Case study: a three-stranded face and its neighboring loops as a site for a small helical binder

The surface covered here belongs to the Secretion system C-terminal sorting domain-containing protein from Nonlabens, and the chain shown may be one domain of it.

Target sequence: MKILILSFLLGVMGFSSNAIPLEQPTTVHFQLVQKPEKMTLLANPIKDGTLKLSFEHVRSESVNVVIINSLGKRVFESKRSLNNQTQVFDVSSLASGIYFLRVNTDQSNFVKKLIVQ

The binder was a 63-residue minibinder.

Starting binder: SAKEKFFEMLKQLPPDGQAYFLSMYEFAKSWFNNYAGPLSEEDEEEFFDTLIAFLKEYEKARQ

In silico complex, binder last:
């Protein structure tokens, strides 16, 4: 019987003393925060074994890229620092076909249909 | 929607094909949800479009 699992969370309330005055927005502060991260898959289908991803409004420091084939097998995995808006990966080892492209950052999760020719 | 289309096509497969694609759907869904959080509506459509593409390749191969 796993009744004790819920008691673990009761200690969280101690942070209510964090009564920092709400910063009164003079104008612009909260408008700059709300753009979601965006990823675009460039050059799909891939014809030269090169996966190109474009990122916009990115606040994350890194990205993890995973490619899954039609059998559910992970056939590519790479983690990279997001230094530039465009990230390029060598996927020339992939056979022609259709794949899941999973791309996740610290804040976002993206899925695209990847076509390799 | 691509989700509705996928499940409609799934129902038309033989039982072992249905079991295979259900397990692939559950594996992929669980794997995506374990990372950064839920997919956007646009990416969820891409997810099901990709499953549909796999299903079409499966049907083609078994003929």
């Amino acid at each position: 019987m796993k009744i004790l699992i819920l008691s673990f969370l009761l200690g969280v309330m101690g942070f209510s003393s964090n009564a920092i005055p709400l910063e009164q927005p003079t104008t612009v502060h909260f408008q700059l925060v709300q753009k979601p991260e965006k990823m675009t898959l460039l050059a799909n289908p891939i014809k030269d074994g090169t996966l190109k991803l474009s990122f916009e409004h990115v606040r994350s420091e890194s990205v993890n890229v995973v490619i899954i084939n039609s059998l559910g097998k992970r056939v590519f995995e790479s983690k990279r620092s997001l230094n530039n808006q465009t990230q390029v990966f060598d996927v020339s080892s992939l056979a022609s076909g259709i794949y899941f492209l999973r791309v996740n950052t610290d804040q976002s999760n993206f899925v695209k249909k990847l076509i390799v020719q | 929607s691509a989700k509705e289309k996928f499940f409609e096509m799934l129902k038309q497969l033989p039982p072992d094909g249905q079991a295979y694609f259900l397990s692939m759907y559950e594996f992929a869904k669980s794997w995506f949800n374990n990372y950064a959080g839920p997919l956007s509506e646009e990416d969820e459509e891409e997810f099901f479009d990709t499953l549909i593409a796999f299903l079409k390749e499966y049907e083609k191969a078994r003929q």

On the target, strand residues I68, I98 to N104 and N109 to K113 formed the floor of the site, with loops N69 to G72 and T105 to S108 at its margins. The site was mixed: F100, F110, V111, I68 and I98 offered greasy surface, R102, K112 and K113 carried positive charge, and exposed backbone offered hydrogen bonds. The binder met it with its second and third helices and the loop between them. Structures and binding outcomes alike were computed from modelled interfaces; none was measured.

The first variant carried W31M/D43N. Of the starting design and this variant, the predicted better binder was the variant, which became the current lead. On helix 2, the binder's W31 had touched V66, I68 and R102, with a backbone hydrogen bond to R102; M31 kept only I68. On helix 3, D43 had bonded to the backbone of V111 and paired with the charge of K112. N43 gave up that charge pair but bonded to the backbone of both N109 and V111. A neutral amide probably suited this exposed backbone, though the two mutations were not separated.

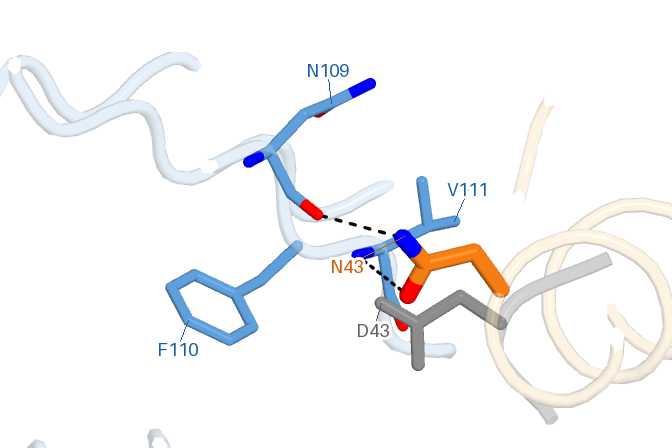
D43N, with the old side chain in gray, the new one in orange and target residues N109, F110 and V111 in blue. These views use one predicted model apiece and draw its polar contacts as dashes; only those that persist from model to model count as bonds in the text.

For the E42M/A53L variant, binding was expected to be far weaker than the current lead's, so the lead stood. Both positions lie on helix 3. E42 had formed a salt bridge with the target's K112, and the small A53 had rested against I98. The variant's modelled interface was too uncertain to show what replaced them. Methionine cannot supply the lost negative charge, which may have contributed.

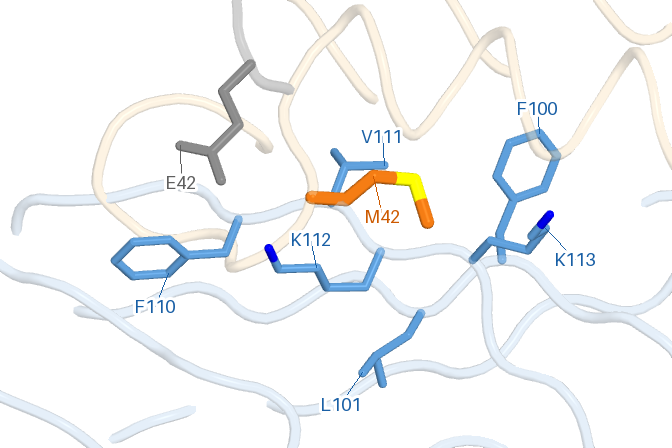
E42M, shown with target residues F100, L101, F110, V111, K112 and K113.

The predicted affinity of the N34P/F47M variant, set against the current lead, came out far ahead, and it became the new lead. N34, in the binder's loop, had no lasting target contact, and neither did P34 in this model. On helix 3, M47 kept the contact that F47 had made with F100. The whole pose shifted: Y20 moved its hydrogen bond from the backbone of S70 to that of L71, and F32 gained N109. Proline's rigidity may have steadied the loop, but the contacts do not isolate either mutation's share.

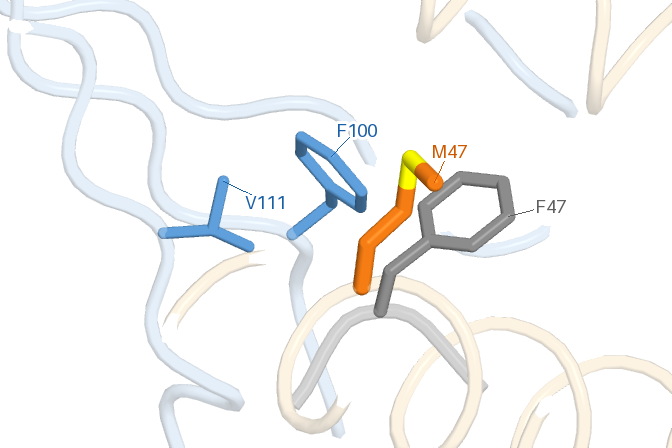
F47M, shown with target residues F100 and V111.

Predicted binding was evaluated for L39V/D49M, which hurt it severely, so the lead was kept. V39, in the loop, still touched the target's N109 as L39 had. On helix 3, D49 had formed a salt bridge with K113, and M49 made no lasting contact. Loss of that charge pair is the plainest likely reason, although N33 also lost its bond to the backbone of D106.

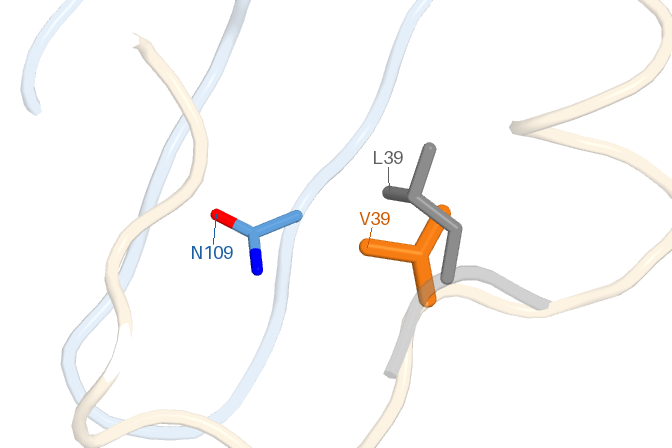
L39V, shown with target residue N109.

Of the current lead and the Y20M/N33H variant, the better binder by prediction was the lead, by a wide margin. Y20 on helix 2 had bonded through its side chain to the backbone of L71. N33, in the loop, had bonded to the backbone of T105 and D106, while its own backbone bonded to N109. Neither M20 nor H33 kept a lasting target contact. Methionine cannot replace tyrosine's hydrogen bond, which probably mattered here.

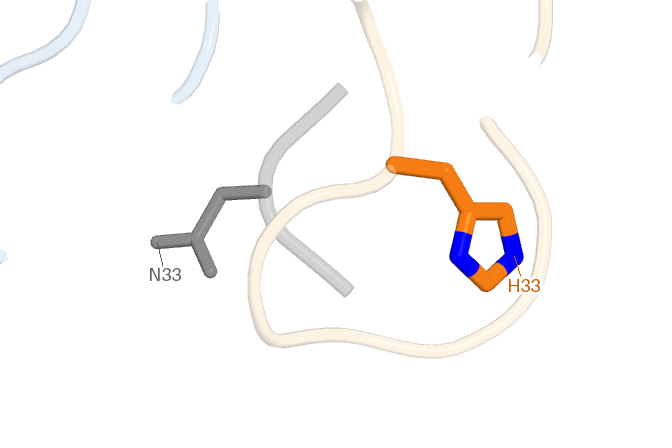
N33H, where no target residue lies close enough to be drawn.

For the A36L/D49Q variant, binding was expected to be far weaker than the current lead's, and the lead remained. L36, in the loop, touched the target's Q107 and S108 just as A36 had. At position 49, glutamine made only marginal contact with K113 where aspartate had formed a salt bridge. Glutamine is polar but uncharged, so the missing charge again offers a likely explanation. N33's bonds to the backbone of T105 and D106 were lost as well.

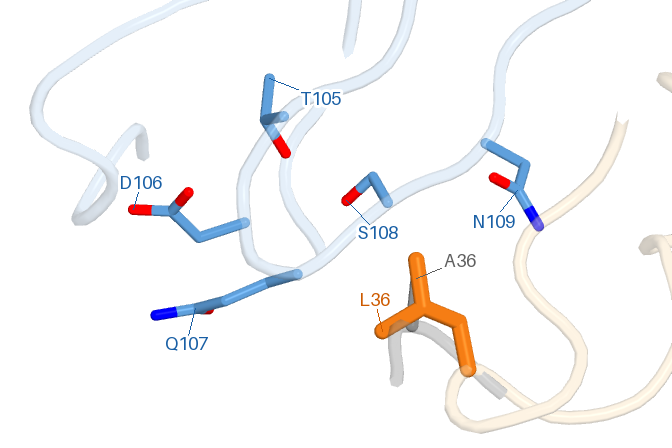
A36L, shown with target residues T105, D106, Q107, S108 and N109.

The predicted affinity of the F32A/F54A variant came out far behind that of the current lead, which was retained. F32 on helix 2 had covered R102, N109 and V111, and F54 on helix 3 had reached N69, S70, I98, Y99 and F100. The new interface could not be modelled with confidence. Two large aromatic side chains had been cut back to methyl groups, and the loss of greasy surface probably weakened the fit.

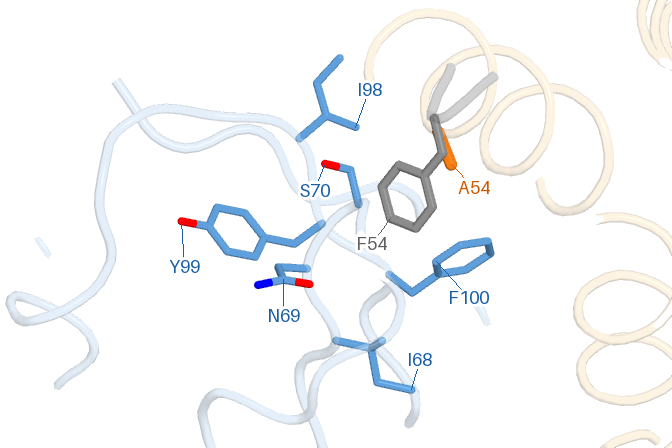
F54A, shown with target residues I68, N69, S70, I98, Y99 and F100.

Predicted binding was also evaluated for N43E/M47P, which hurt it severely; the lead did not change. N43 had bonded to the backbone of N109 and V111 and touched F110, while M47 had touched F100. No reliable interface was modelled for E43 and P47. Proline generally disrupts the middle of a helix, a likely problem at position 47, but glutamate's share cannot be separated from it.

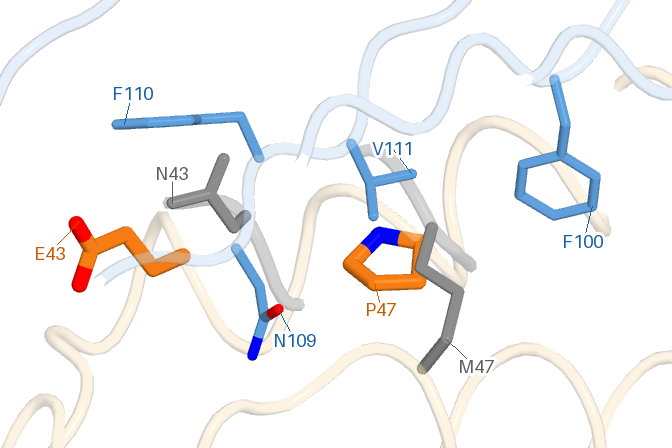
N43E and M47P, shown with target residues F100, N109, F110 and V111.

Of the current lead and the Y20R/E46D variant, the lead was again the better predicted binder, and by far. R20 bonded to the backbone of S70 instead of L71. On helix 3, E46 had touched V111 and K112 and bonded to the backbone of K113; the shorter D46 kept K112, with a salt bridge, but lost the other two. These modest changes do not fully explain so large a drop.

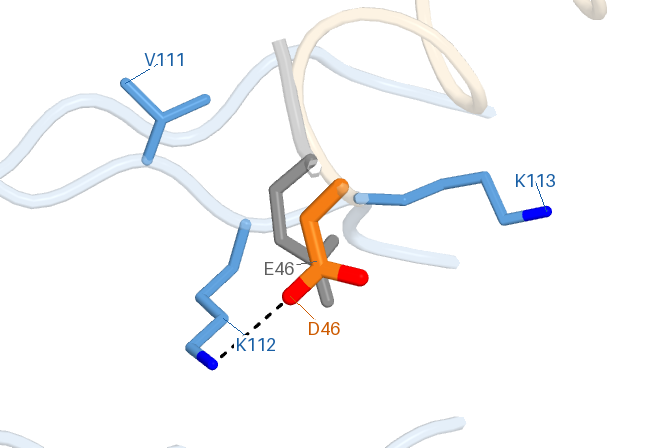
E46D, shown with target residues V111, K112 and K113.

For the N33T/A36K variant, binding was expected to be weaker than the current lead's, so the lead carried on. Both loop positions lost their lasting contacts: N33 with T105, D106 and N109, and A36 with Q107 and S108. The pose also shifted, and Y20 lost its bond to L71. Threonine lacks asparagine's amide, which may be why the bonds at position 33 were not recovered.

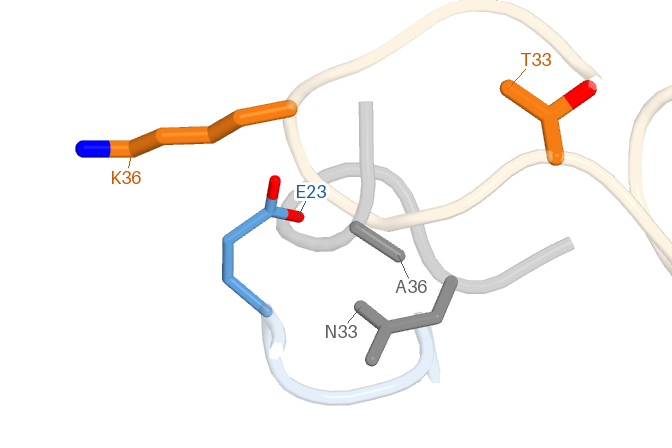
N33T and A36K, shown with target residue E23.

The predicted affinity of the N33S/F54Y variant, set against the current lead, came out behind, and the lead held. S33 made none of N33's contacts. Y54 kept S70, I98 and F100 and added bonds to the backbone of S70 and I98, but lost N69 and Y99. The new bonds evidently did not compensate in the prediction; serine's shorter side chain may have left the loop poorly held.

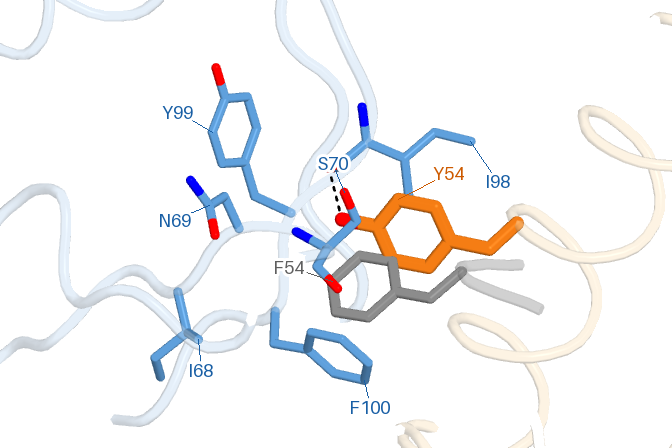
F54Y, shown with target residues I68, N69, S70, I98, Y99 and F100.

Predicted binding was next evaluated for F32Y/E42K, which hurt it, leaving the lead in place. Y32 touched F100 and V111, and its backbone bonded to N109, but contact with R102 was gone. At position 42, the salt bridge with the target's K112 gave way to a lysine near that same lysine. Repulsion between like charges is a reasonable explanation, though Y32 may have contributed.

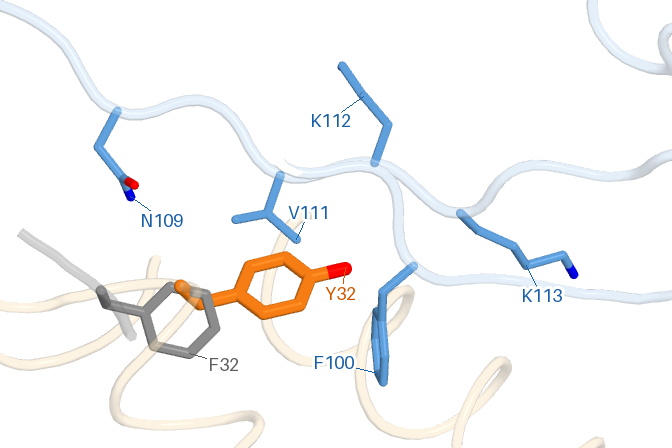
F32Y, shown with target residues F100, N109, V111, K112 and K113.

Of the current lead and the F32H/E46L variant, the lead was the far better binder by prediction. F32 had covered R102, N109 and V111; E46 had touched V111 and K112 and bonded to the backbone of K113. The replacement contacts could not be modelled reliably. Histidine is more polar than phenylalanine and may have suited the greasy part of this site poorly.

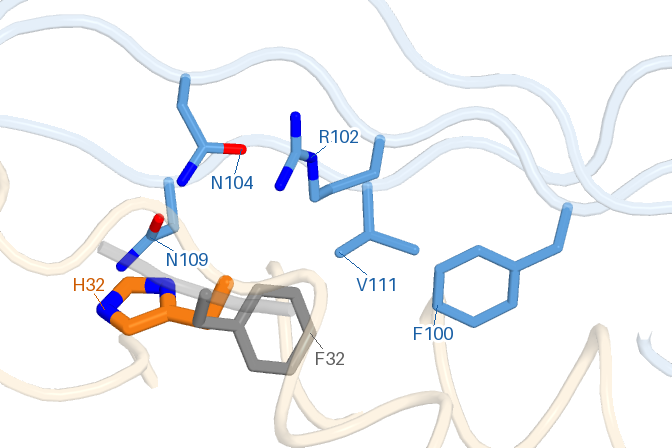
F32H, shown with target residues F100, R102, N104, N109 and V111.

For the F32L/E46A variant, binding was expected to be stronger than the current lead's, and it became the new lead. L32 exchanged side-chain contact with R102 and N109 for F100 and V111, and its backbone bonded to N109. A46 still touched V111 and K112 but lost the bond to the backbone of K113. Leucine is greasy and larger than alanine, which may be why it served at position 32; the benefit cannot be assigned to either mutation alone.

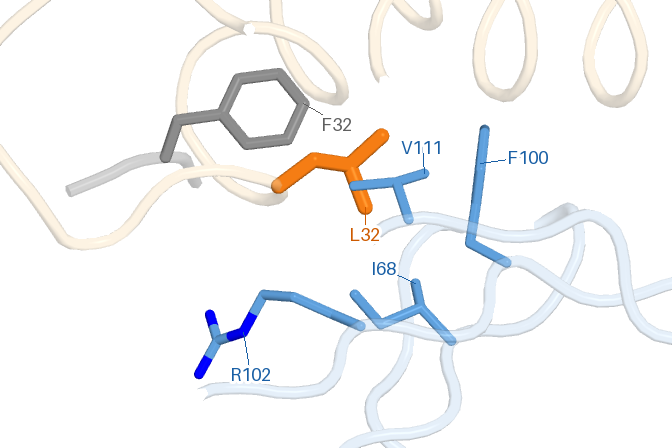
F32L, shown with target residues I68, F100, R102 and V111.

The predicted affinity of the P34W/A53R variant came out far behind the current lead's, so the lead was kept. P34 now touched R102 and N104, and A53 touched I98. No dependable interface was modelled for the variant. Both replacements are much larger, and crowding is a plausible cause at either site.

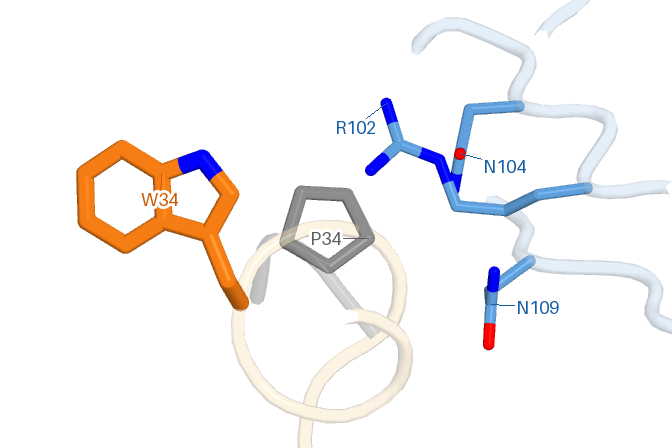
P34W, shown with target residues R102, N104 and N109.

Predicted binding was evaluated for F27L/M47L, which neither helped nor hurt it appreciably, and the lead was left as it was. L27 on helix 2 touched G72 as F27 had, and L47 kept the same marginal contact with F100 and V111 as M47. These exchanges between greasy side chains preserved the local character of the surface.

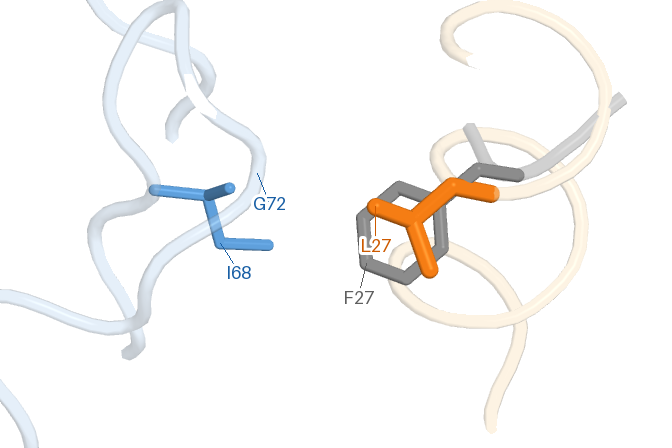
F27L, shown with target residues I68 and G72.

Of the current lead and the L32H/F54N variant, the better predicted binder was the lead, by a large margin. L32 had touched F100 and V111, and F54 had covered S70, I98, Y99 and F100. The variant's contacts could not be modelled with confidence. Both mutations put polar groups where greasy ones had been, a likely mismatch with this surface.

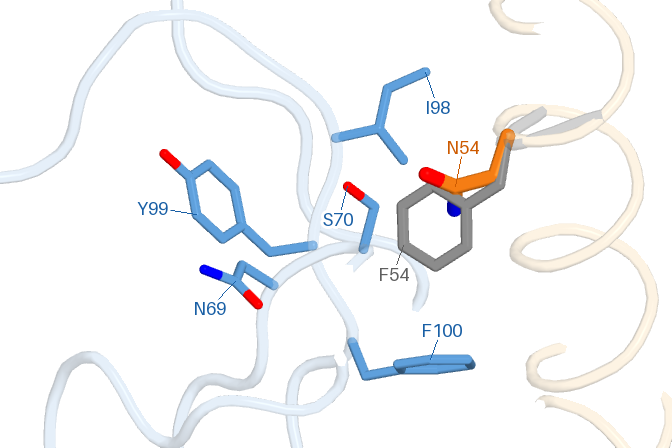
F54N, shown with target residues N69, S70, I98, Y99 and F100.

The best design overall was therefore the F32L/E46A variant, which also carried W31M, D43N, N34P and F47M. Its binding was predicted to be far stronger than the starting design's.

Final binder: SAKEKFFEMLKQLPPDGQAYFLSMYEFAKSMLNPYAGPLSEENEEAMFDTLIAFLKEYEKARQ

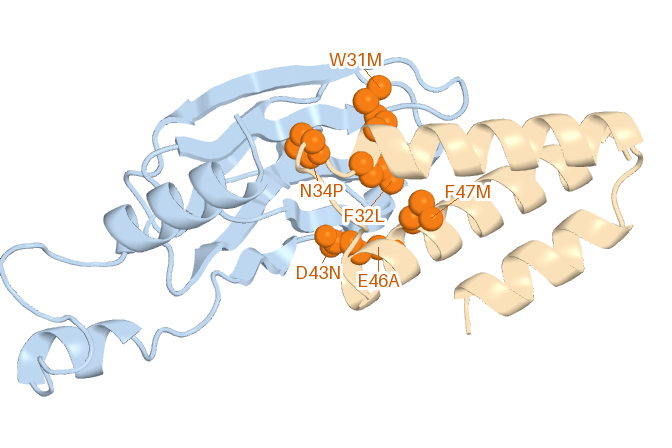
The whole final complex, with the target in pale blue, the binder in pale orange and the side chains that differ from the start as orange spheres.

For this target, the predictions favor a greasy center framed by specific polar contacts. F54 belongs over S70, I98, Y99 and F100, where alanine, tyrosine and asparagine all appeared in weaker variants. Position 32 favors leucine, and alanine, tyrosine and histidine fared poorly there. Position 47 tolerates methionine or leucine, but proline is best avoided. Acids at 42 and 49 suit K112 and K113, and no replacement tried at either held up. Position 46 is different: alanine served there, so an acid is not essential. Y20 and N33 are worth keeping for their bonds to loop backbone, as is N43 for its bonds to N109 and V111. Positions 36 and 53 are best left small, and P34 is best kept. Because mutations were tried in pairs, each of these preferences is a guide, not an isolated effect.